Biochemist: The target is bacterial 2-deoxy-scyllo-inosamine dehydrogenase: MRAVTLFGGDLRFVDTHSAPTTVANESIVDVRLVGICETDLQLVRGYMDFEGVLGHEFVGIAADGPLQGERVVGEINCPCGNCDYCNSGVGNHCPNRTVLGILNRDGAFADQLQLPHLNLHRVPDNVPDELAVFTEPLAAAFQIPAQIDVTQFQNVAVMGCGRLGFLCAQVLASHGCNVTGIDKHAYKLALLEQLEYSIDTLLLDDALQNFIPRYDLVIDCTGSPTGLETALKFVKPHGVVVMKTTISTAHQLSLAAVVIHEITILGSRCGPFKPALQALANESINVQPLIADIVPLEDAVDAFQRAQQGTLKILLDVSGDHCETEEEEQADSESEQDTDNAE

The starting minibinder is: GYQEKYDEIVEAVNEYFEEEKEEILEELFDKLKELLEELIEEGLDEEGKKTLRQLVDVQGQLYTYIEQNSTDERLKDIPDMADDLIAKILN

Predicted starting complex, target first:
């Protein structure tokens, strides 16, 4: 089968990878569309020493199992089911878990993938593939209201208005929060202008001058080692800082403000798929502005290079239904055919 | 309004390419100039929002490319000037 593999730090497109075989309680999924994530880029750089097929953001059709024939998306953490963490309801933290395209499990950048039946969720009929492929990252943004009652917070800041901050800002606005996006760069704040939600924007340097604004809730989506320190400047006493950033580099930070102002700091990672799918289906969350391009799976190596240089998401078309070939582009241009081609 | 800041960006690009030749950067700066001019004319209406999304992509590419491939500080100043103009239009 076609696959995008990483072995010995060597990223390749191949057509000779072995297809998955039937495993008890797992489904084979025929992949349709996938997204490149920052985590995939870090794996290519040697993070976690992963070897195998990359990819963890997908939409596909279940080839077997309880959802056979249905369009599906999938949760990436595959717990063992037999450890203390699994038995106590924290299976996403199972020490024996595999993770789709990240840890000891071949991923989604291929013709087929395999996930436990329980990891799969049916995609509503009115949600197109191009939106459904965002379910995993959107679910991560929905973890915030799953962990805390955000309706009690009036004024909320989202720091870092890239891909994840864009999603978090909408999720919080959809819950009735007054959201301010904060970023070092105005062009990242410009993404928020694509939304129907009225989200205030603020440059970081302007925010730090004279009278620093204060918020009930601050979300750190910066990816910066200084993100928490900066978030502590924006949070009110008794407020909450939610960290969506994972940083491997050490940064020295005084926690005096946490004690003095009685701040709660909350870690936040993967989230629930059901609210994410509902939000895509009812159009309360718009992911369309995040799409930079859709290219064939065969072009994955070049797409990875482009993804390292861009703010927006590149999607890989696996099924052949989402992007035009050079032949199709010429035919559509010459004949003016009104056909639904991939973007 | 914004025309003076746009003219400053154009001048800075022209001064750089009088001394240096980089085809990739020249293409990216040409796209930047075109999109900024369109945004100034359109503002934040539907067409302006489409232009603004394209600027997000071009600015991201410029910052990343310059950080990875250049030590010339003048190159960093140009996308910073464009970012300041975007900030004023957003305000």
């Amino acid at each position: 089968m076609r696959a995008v593999t990483l072995f010995g730090g060597d990223l390749r497109f191949v057509d000779t990878h072995s297809a998955p075989t039937t495993v008890a309680n797992e489904s084979i999924v025929d992949v349709r569309l996938v997204g490149i994530c920052e985590t995939d880029l870090q794996l290519v750089r040697g993070y976690m020493d992963f070897e195998g097929v990359l990819g963890h953001e997908f939409v596909g059709i279940a080839a077997d199992g309880p959802l056979q024939g249905e369009r599906v998306v999938g949760e990436i953490n595959c717990p063992c089911g037999n450890c203390d963490y699994c038995n106590s309801g924290v299976g996403n933290h199972c020490p024996n878990r595999t993770v789709l395209g990240i840890l000891n499990r071949d991923g989604a950048f291929a013709d087929q993938l395999q996930l436990p039946h329980l990891n799969l969720h049916r995609v509503p009929d009115n949600v197109p593939d191009e939106l459904a492929v965002f379910t995993e990252p959107l679910a991560a943004a929905f973890q915030i209201p799953a962990q805390i009652d955000v309706t009690q917070f009036q004024n909320v800041a989202v720091m870092g208005c890239g891909r994840l901050g864009f999603l978090c800002a909408q999720v919080l606005a959809s819950h009735g929060c007054n959201v301010t996006g904060i970023d070092k760069h105005a062009y990242k704040l410009a993404l928020l202008e694509q939304l129907e939600y009225s989200i205030d924007t603020l440059l970081l340097d302007d925010a730090l001058q004279n009278f620093i604004p204060r918020y009930d809730l601050v979300i750190d989506c910066t990816g910066s080692p200084t993100g928490l320190e900066t978030a502590l400047k924006f949070v009110k006493p008794h407020g909450v800082v939610v960290m969506k950033t994972t940083i491997s580099t050490a940064h020295q930070l005084s926690l005096a403000a946490v004690v003095i102002h009685e701040i709660t700091i909350l870690g936040s990672r993967c989230g629930p798929f059901k609210p994410a799918l509902q939000a895509l289906a009812n159009e309360s969350i718009n992911v369309q502005p995040l799409i930079a391009d859709i290219v064939p799976l065969e072009d994955a190596v070049d797409a990875f290079q482009r993804a390292q240089q861009g703010t927006l998401k590149i999607l890989l078309d696996v099924s052949g239904d989402h992007c035009e070939t050079e032949e199709e582009e010429q035919a559509d241009s010459e004949s003016e055919q009104d056909t639904d081609n991939a973007e | 309004g914004y025309q003076e800041k746009y003219d400053e960006i154009v001048e800075a690009v022209n001064e750089y390419f009088e001394e240096e030749k980089e085809e990739i950067l020249e293409e990216l700066f040409d796209k930047l100039k075109e999109l900024l001019e369109e945004l100034i004319e359109e503002g934040l209406d539907e067409e302006g929002k489409k232009t603004l999304r394209q600027l997000v992509d071009v600015q991201g590419q410029l910052y990343t490319y310059i950080e990875q491939n250049s030590t010339d500080e003048r190159l960093k100043d140009i996308p910073d000037m464009a970012d300041d103009l975007i900030a004023k239009i957003l305000n």

Structural biologist: All structures and binding effects here come from computation, not measurement.

Biochemist: Binder Gly60 grazes target Tyr187, Asp83 hydrogen-bonds to the target backbone at Ala186 and Tyr187, and Leu90 rests on target Ala190 and Glu193. Should we expect p.Gly60Arg + p.Asp83Glu + p.Leu90Val to improve the binder?

Structural biologist: No, expect a steep decline, with no reliable pose. The longer glutamate may overshoot the backbone that aspartate reaches.

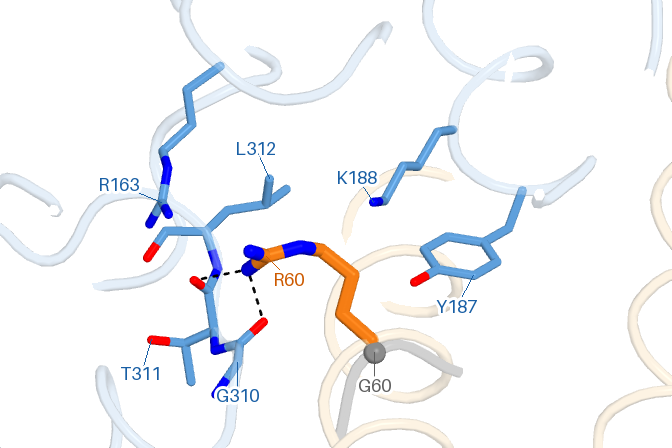
Binder p.Gly60Arg, old side chain gray and new orange, with target Tyr187, Thr311 and Leu312 in blue. Here and below, any dashes link polar atoms that lie close in one sampled model; only those that persist from model to model count as bonds in the text.

Biochemist: Binder Asp83 also leans on target His185, while Ala87 skims target Ala186 and Leu203. Does p.Asp83Thr + p.Ala87Lys weaken or strengthen the grip?

Structural biologist: It greatly weakens the predicted grip, and the placement is uncertain. Threonine lacks aspartate's charge, and lysine may suit that nonpolar patch poorly.

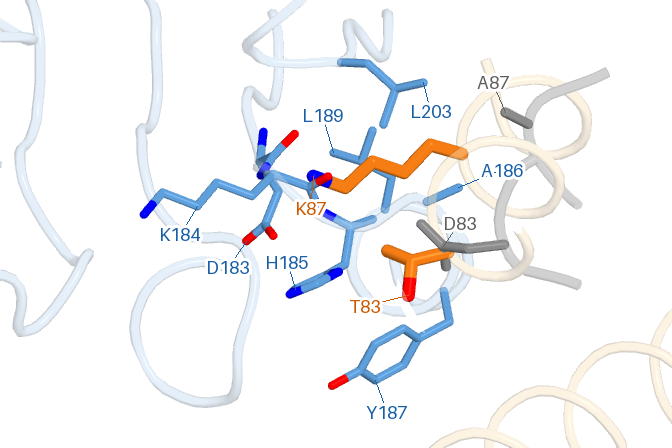
Binder p.Asp83Thr + p.Ala87Lys overlaid on the template's pose, with target His185, Ala186 and Leu203.

Biochemist: Binder Leu52 touches target Ala190 and Glu193, Gln61 shares a backbone hydrogen bond with target Gln309, and Ile86 meets target Ala186 and Tyr187. Is p.Leu52Arg + p.Gln61Tyr + p.Ile86Trp bad news?

Structural biologist: Yes, predicted binding suffers badly. Without a trustworthy pose, crowding by the larger side chains is only a guess.

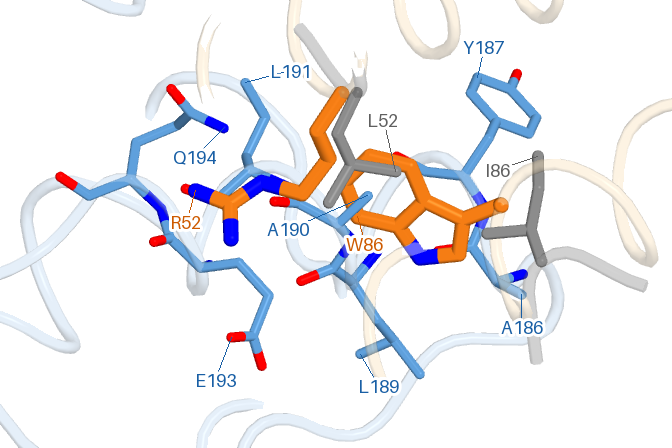
Binder p.Leu52Arg + p.Ile86Trp overlaid near target Tyr187, Ala190 and Glu193.

Biochemist: Binder Leu44, in a loop, brushes target Glu193, which binder Leu90 also contacts. Does p.Leu44Asn + p.Leu90Ala weaken the interaction?

Structural biologist: Yes, the modelled interaction weakens sharply, leaving no dependable arrangement. Both mutations remove hydrophobic bulk that may support the interface or the fold.

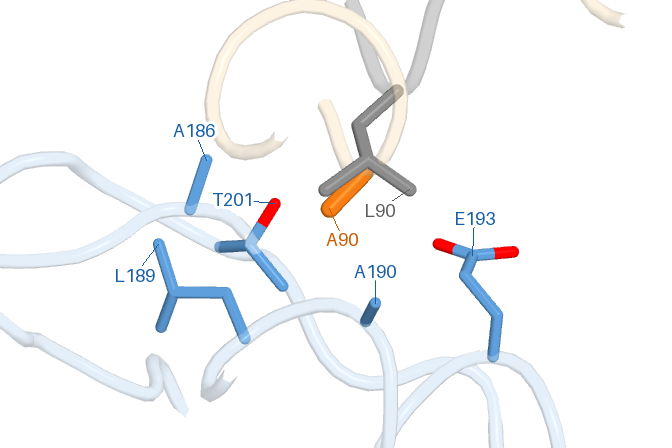
Binder p.Leu90Ala overlaid near target Ala190 and Glu193.

Biochemist: Binder Tyr63 lies against target His185 and Tyr187, the stretch that binder Asp83 and Ile86 also hold. Would p.Tyr63Leu + p.Asp83Asn + p.Ile86Val leave binding unaffected?

Structural biologist: No, predicted binding plunges, and no pose is convincing. Losing an aromatic ring, a charge and some bulk could each loosen that hold.

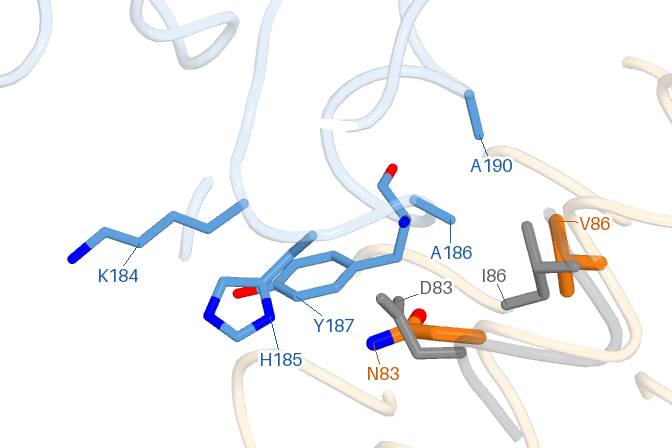
Binder p.Asp83Asn + p.Ile86Val overlaid near target His185, Ala186 and Tyr187.

Biochemist: Binder Gly60 hardly reaches target Tyr187, Gln309 and Thr311, Gln61 holds target Gln309, and Ile86 contacts target Ala186 and Tyr187. Should we expect improvement from p.Gly60Ile + p.Gln61Glu + p.Ile86Leu?

Structural biologist: Yes, improvement is expected, and this variant becomes the template. Binder Ile60, in helix 3, nestles against target Tyr187, Gly310, Thr311 and Leu312, plausibly filling space that glycine leaves empty. Binder Glu61 loses the hydrogen bond, Leu86 keeps target Tyr187, and binder Gln68 gains a hydrogen bond to target Gln308's backbone. No single mutation can claim the credit.

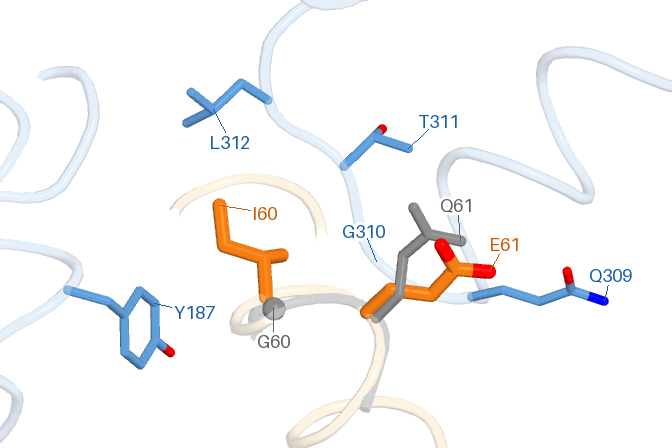
Binder p.Gly60Ile + p.Gln61Glu with target Tyr187 and Gln309 through Leu312.

Biochemist: Binder Ala87 now sits against target Leu203, while binder Glu15 and Leu32 make no lasting target contact. Does p.Glu15Lys + p.Leu32Ile + p.Ala87Phe weaken or strengthen the grip?

Structural biologist: It weakens the computed grip severely. No credible pose emerges, so contacts cannot explain why.

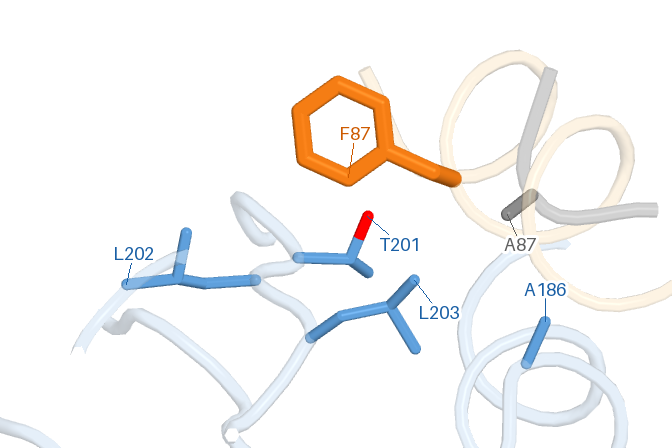
Binder p.Ala87Phe overlaid near target Ala186, Thr201 and Leu203.

Biochemist: Binder Leu52 meets target Ala190 and Glu193, Val56 touches target Tyr187 and Leu191, and Asp83 bonds to the target backbone. Is p.Leu52Trp + p.Val56Leu + p.Asp83Leu bad news?

Structural biologist: Yes, expected binding suffers heavily, with the pose unresolved. Leucine's side chain cannot accept aspartate's hydrogen bonds, and the added bulk elsewhere may not fit.

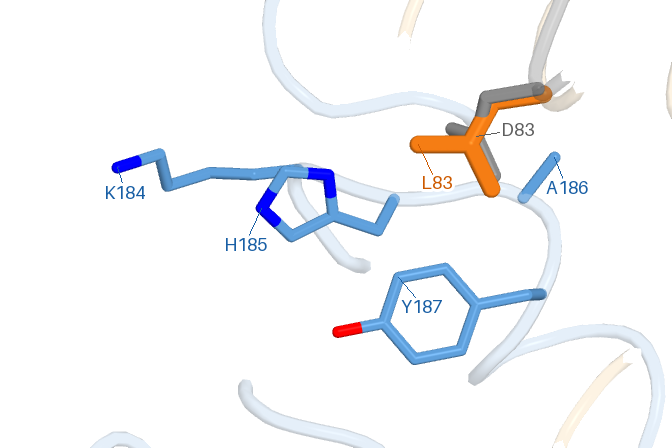
Binder p.Asp83Leu overlaid near target His185, Ala186 and Tyr187.

Biochemist: In binder helix 4, Pro79 has no stable target contact and Ala87 touches target Leu203. Does p.Pro79Ala + p.Ala87Phe weaken the interaction?

Structural biologist: No, the predicted interaction tightens greatly, and both mutations join the template. Binder Phe87 spreads across target Ala186, Leu189, Thr201, Leu202 and Leu203, a largely nonpolar patch suited to its ring. Binder Ala79 stays off the target, but replacing proline may steady the helix. Since the earlier Phe87 variant fares poorly, the accompanying mutations evidently matter.

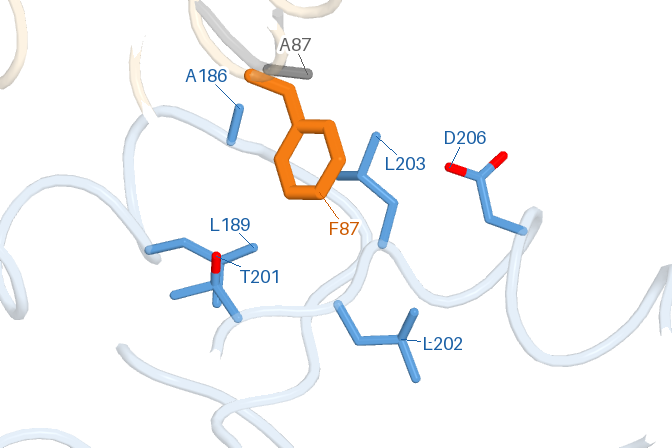
Binder p.Ala87Phe with target Ala186, Leu189 and Thr201 through Leu203.

Biochemist: Binder Gln68 bonds to target Gln308, Asp80 has no regular target partner, and Leu90 rests on target Ala190 and Glu193. Would p.Gln68Lys + p.Asp80His + p.Leu90Ile leave binding unaffected?

Structural biologist: No, computed binding drops steeply. None of the new residues keeps a steady target contact, and binder Leu44, Ile60 and Leu86 lose some packing. The missing hydrogen bond and isoleucine's different branching may both contribute.

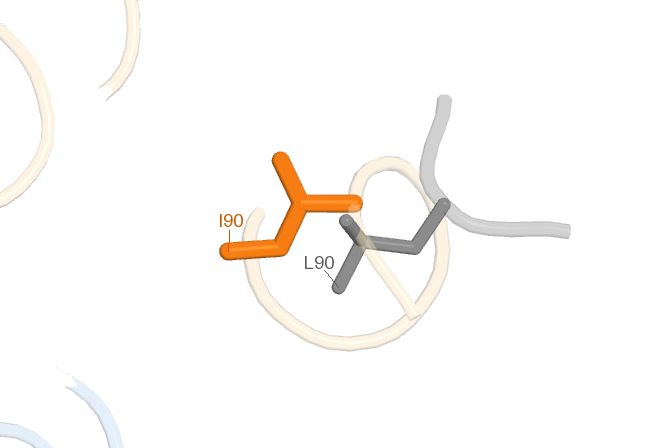
Binder p.Leu90Ile, with the template laid onto the variant's pose.

Biochemist: Binder Asp83 holds the target backbone, Phe87 covers the patch around target Leu203, and Leu90 meets target Ala190. Should we expect p.Asp83Gln + p.Phe87Asn + p.Leu90Phe to improve things?

Structural biologist: No, expect a large decline and no reliable placement. These mutations alter much of helix 4's contact face, and small, polar asparagine probably replaces the ring poorly.

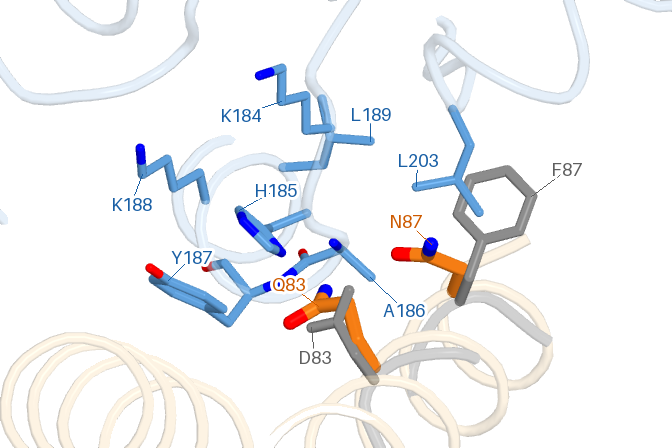
Binder p.Asp83Gln + p.Phe87Asn overlaid near target Ala186, Tyr187 and Leu203.

Biochemist: Binder Asp57 grazes target Leu312, Thr64 touches target Gln309 and Gly310, and Phe87 covers its patch. Does p.Asp57Tyr + p.Thr64His + p.Phe87Tyr weaken or strengthen the grip?

Structural biologist: The predicted grip is much weaker, despite new hydrogen bonds from binder Tyr57 to target Ile291's backbone, His64 to target Gln309, and Tyr87 to target Leu203's backbone. Binder Tyr87 misses target Leu189 and Thr201, while packing on target Gly310 and the bond to target Gln308 disappear. The new bonds may not repay those losses and the cost of burying polar groups.

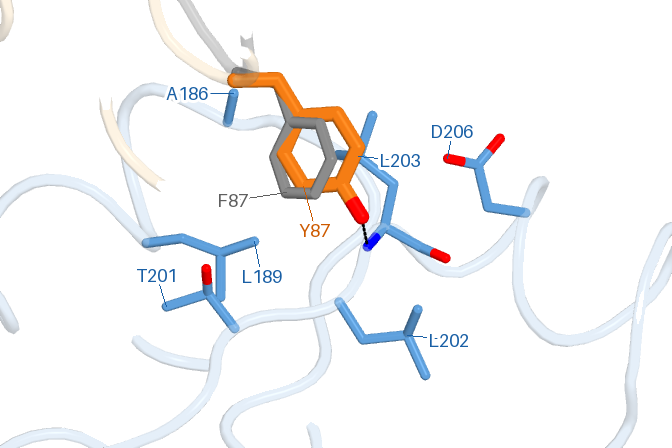
Binder p.Phe87Tyr with target Ala186, Leu189, Leu202 and Leu203.

Biochemist: Binder Gln59 and Tyr63 both lie against target Tyr187, and binder Glu61 skims target Gln309 and Gly310. Is p.Gln59Tyr + p.Glu61Leu + p.Tyr63Leu bad news?

Structural biologist: Yes, modelled binding suffers greatly. The pose is uncertain, but disturbed packing around target Tyr187 is a plausible cause.

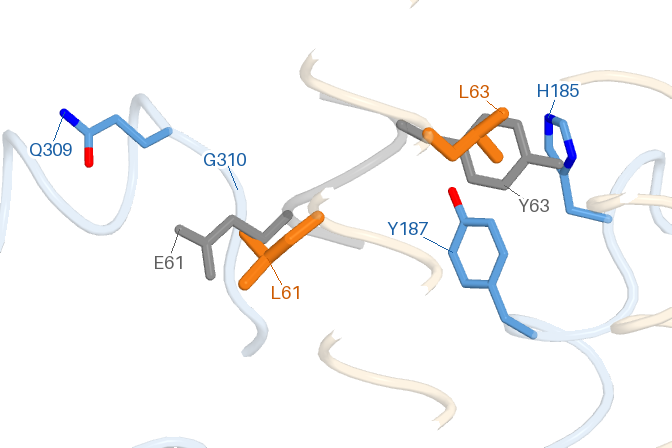
Binder p.Glu61Leu + p.Tyr63Leu overlaid near target His185, Tyr187 and Gln309.

Biochemist: Binder Asp83 bonds to target Ala186 and Tyr187, and Phe87 reaches target Leu189 and Leu203. Does p.Asp83Glu + p.Phe87Asp weaken the interaction?

Structural biologist: Yes, the predicted interaction is far weaker, with no convincing pose. Glutamate keeps the charge but may misplace it, while aspartate would put a charge against nonpolar surface.

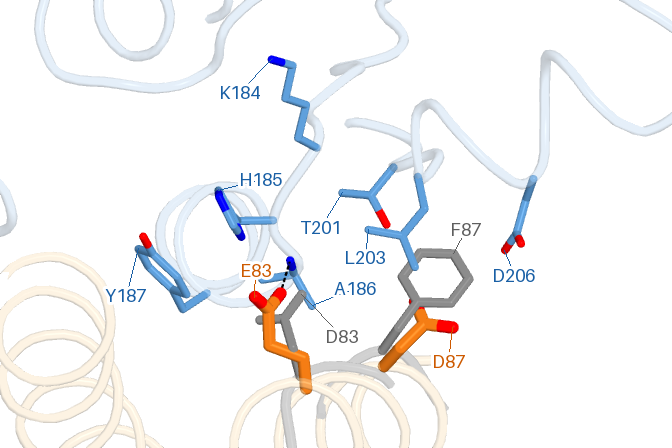
Binder p.Asp83Glu + p.Phe87Asp with target Ala186, Tyr187, Leu203 and Asp206.

Biochemist: Which design comes out best?

Structural biologist: The one carrying p.Gly60Ile + p.Gln61Glu + p.Pro79Ala + p.Ile86Leu + p.Ala87Phe, predicted to bind far better than the start: GYQEKYDEIVEAVNEYFEEEKEEILEELFDKLKELLEELIEEGLDEEGKKTLRQLVDVQIELYTYIEQNSTDERLKDIADMADDLLFKILN

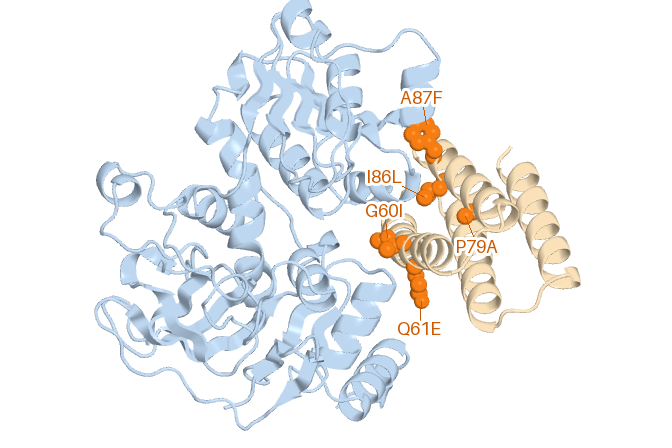
The whole final complex, target pale blue and binder pale orange, with changed side chains as orange spheres.

Biochemist: What does this target want from a binder?

Structural biologist: The predictions favor hydrophobic packing around a short, charged anchor. Binder Asp83 accepts backbone hydrogen bonds at target Ala186 and Tyr187, the start of a helix, where negative charge is generally welcome. Aliphatic Ile60 on the binder bridges target Tyr187 and the target's Gly310 to Leu312 loop. Binder Phe87, accompanied by Ala79, lays a nonpolar ring over target Leu189 and Leu203. The binder's Gln59, aromatic Tyr63 and aliphatic Leu86 gather around target Tyr187, while its Leu52 and Leu90 cover target Ala190 and Glu193.

The predictions disfavor replacing binder Asp83, Tyr63 or Leu90, enlarging Leu52, or putting polar or charged groups at position 87. Every variant combines mutations, so each of these preferences remains an inference.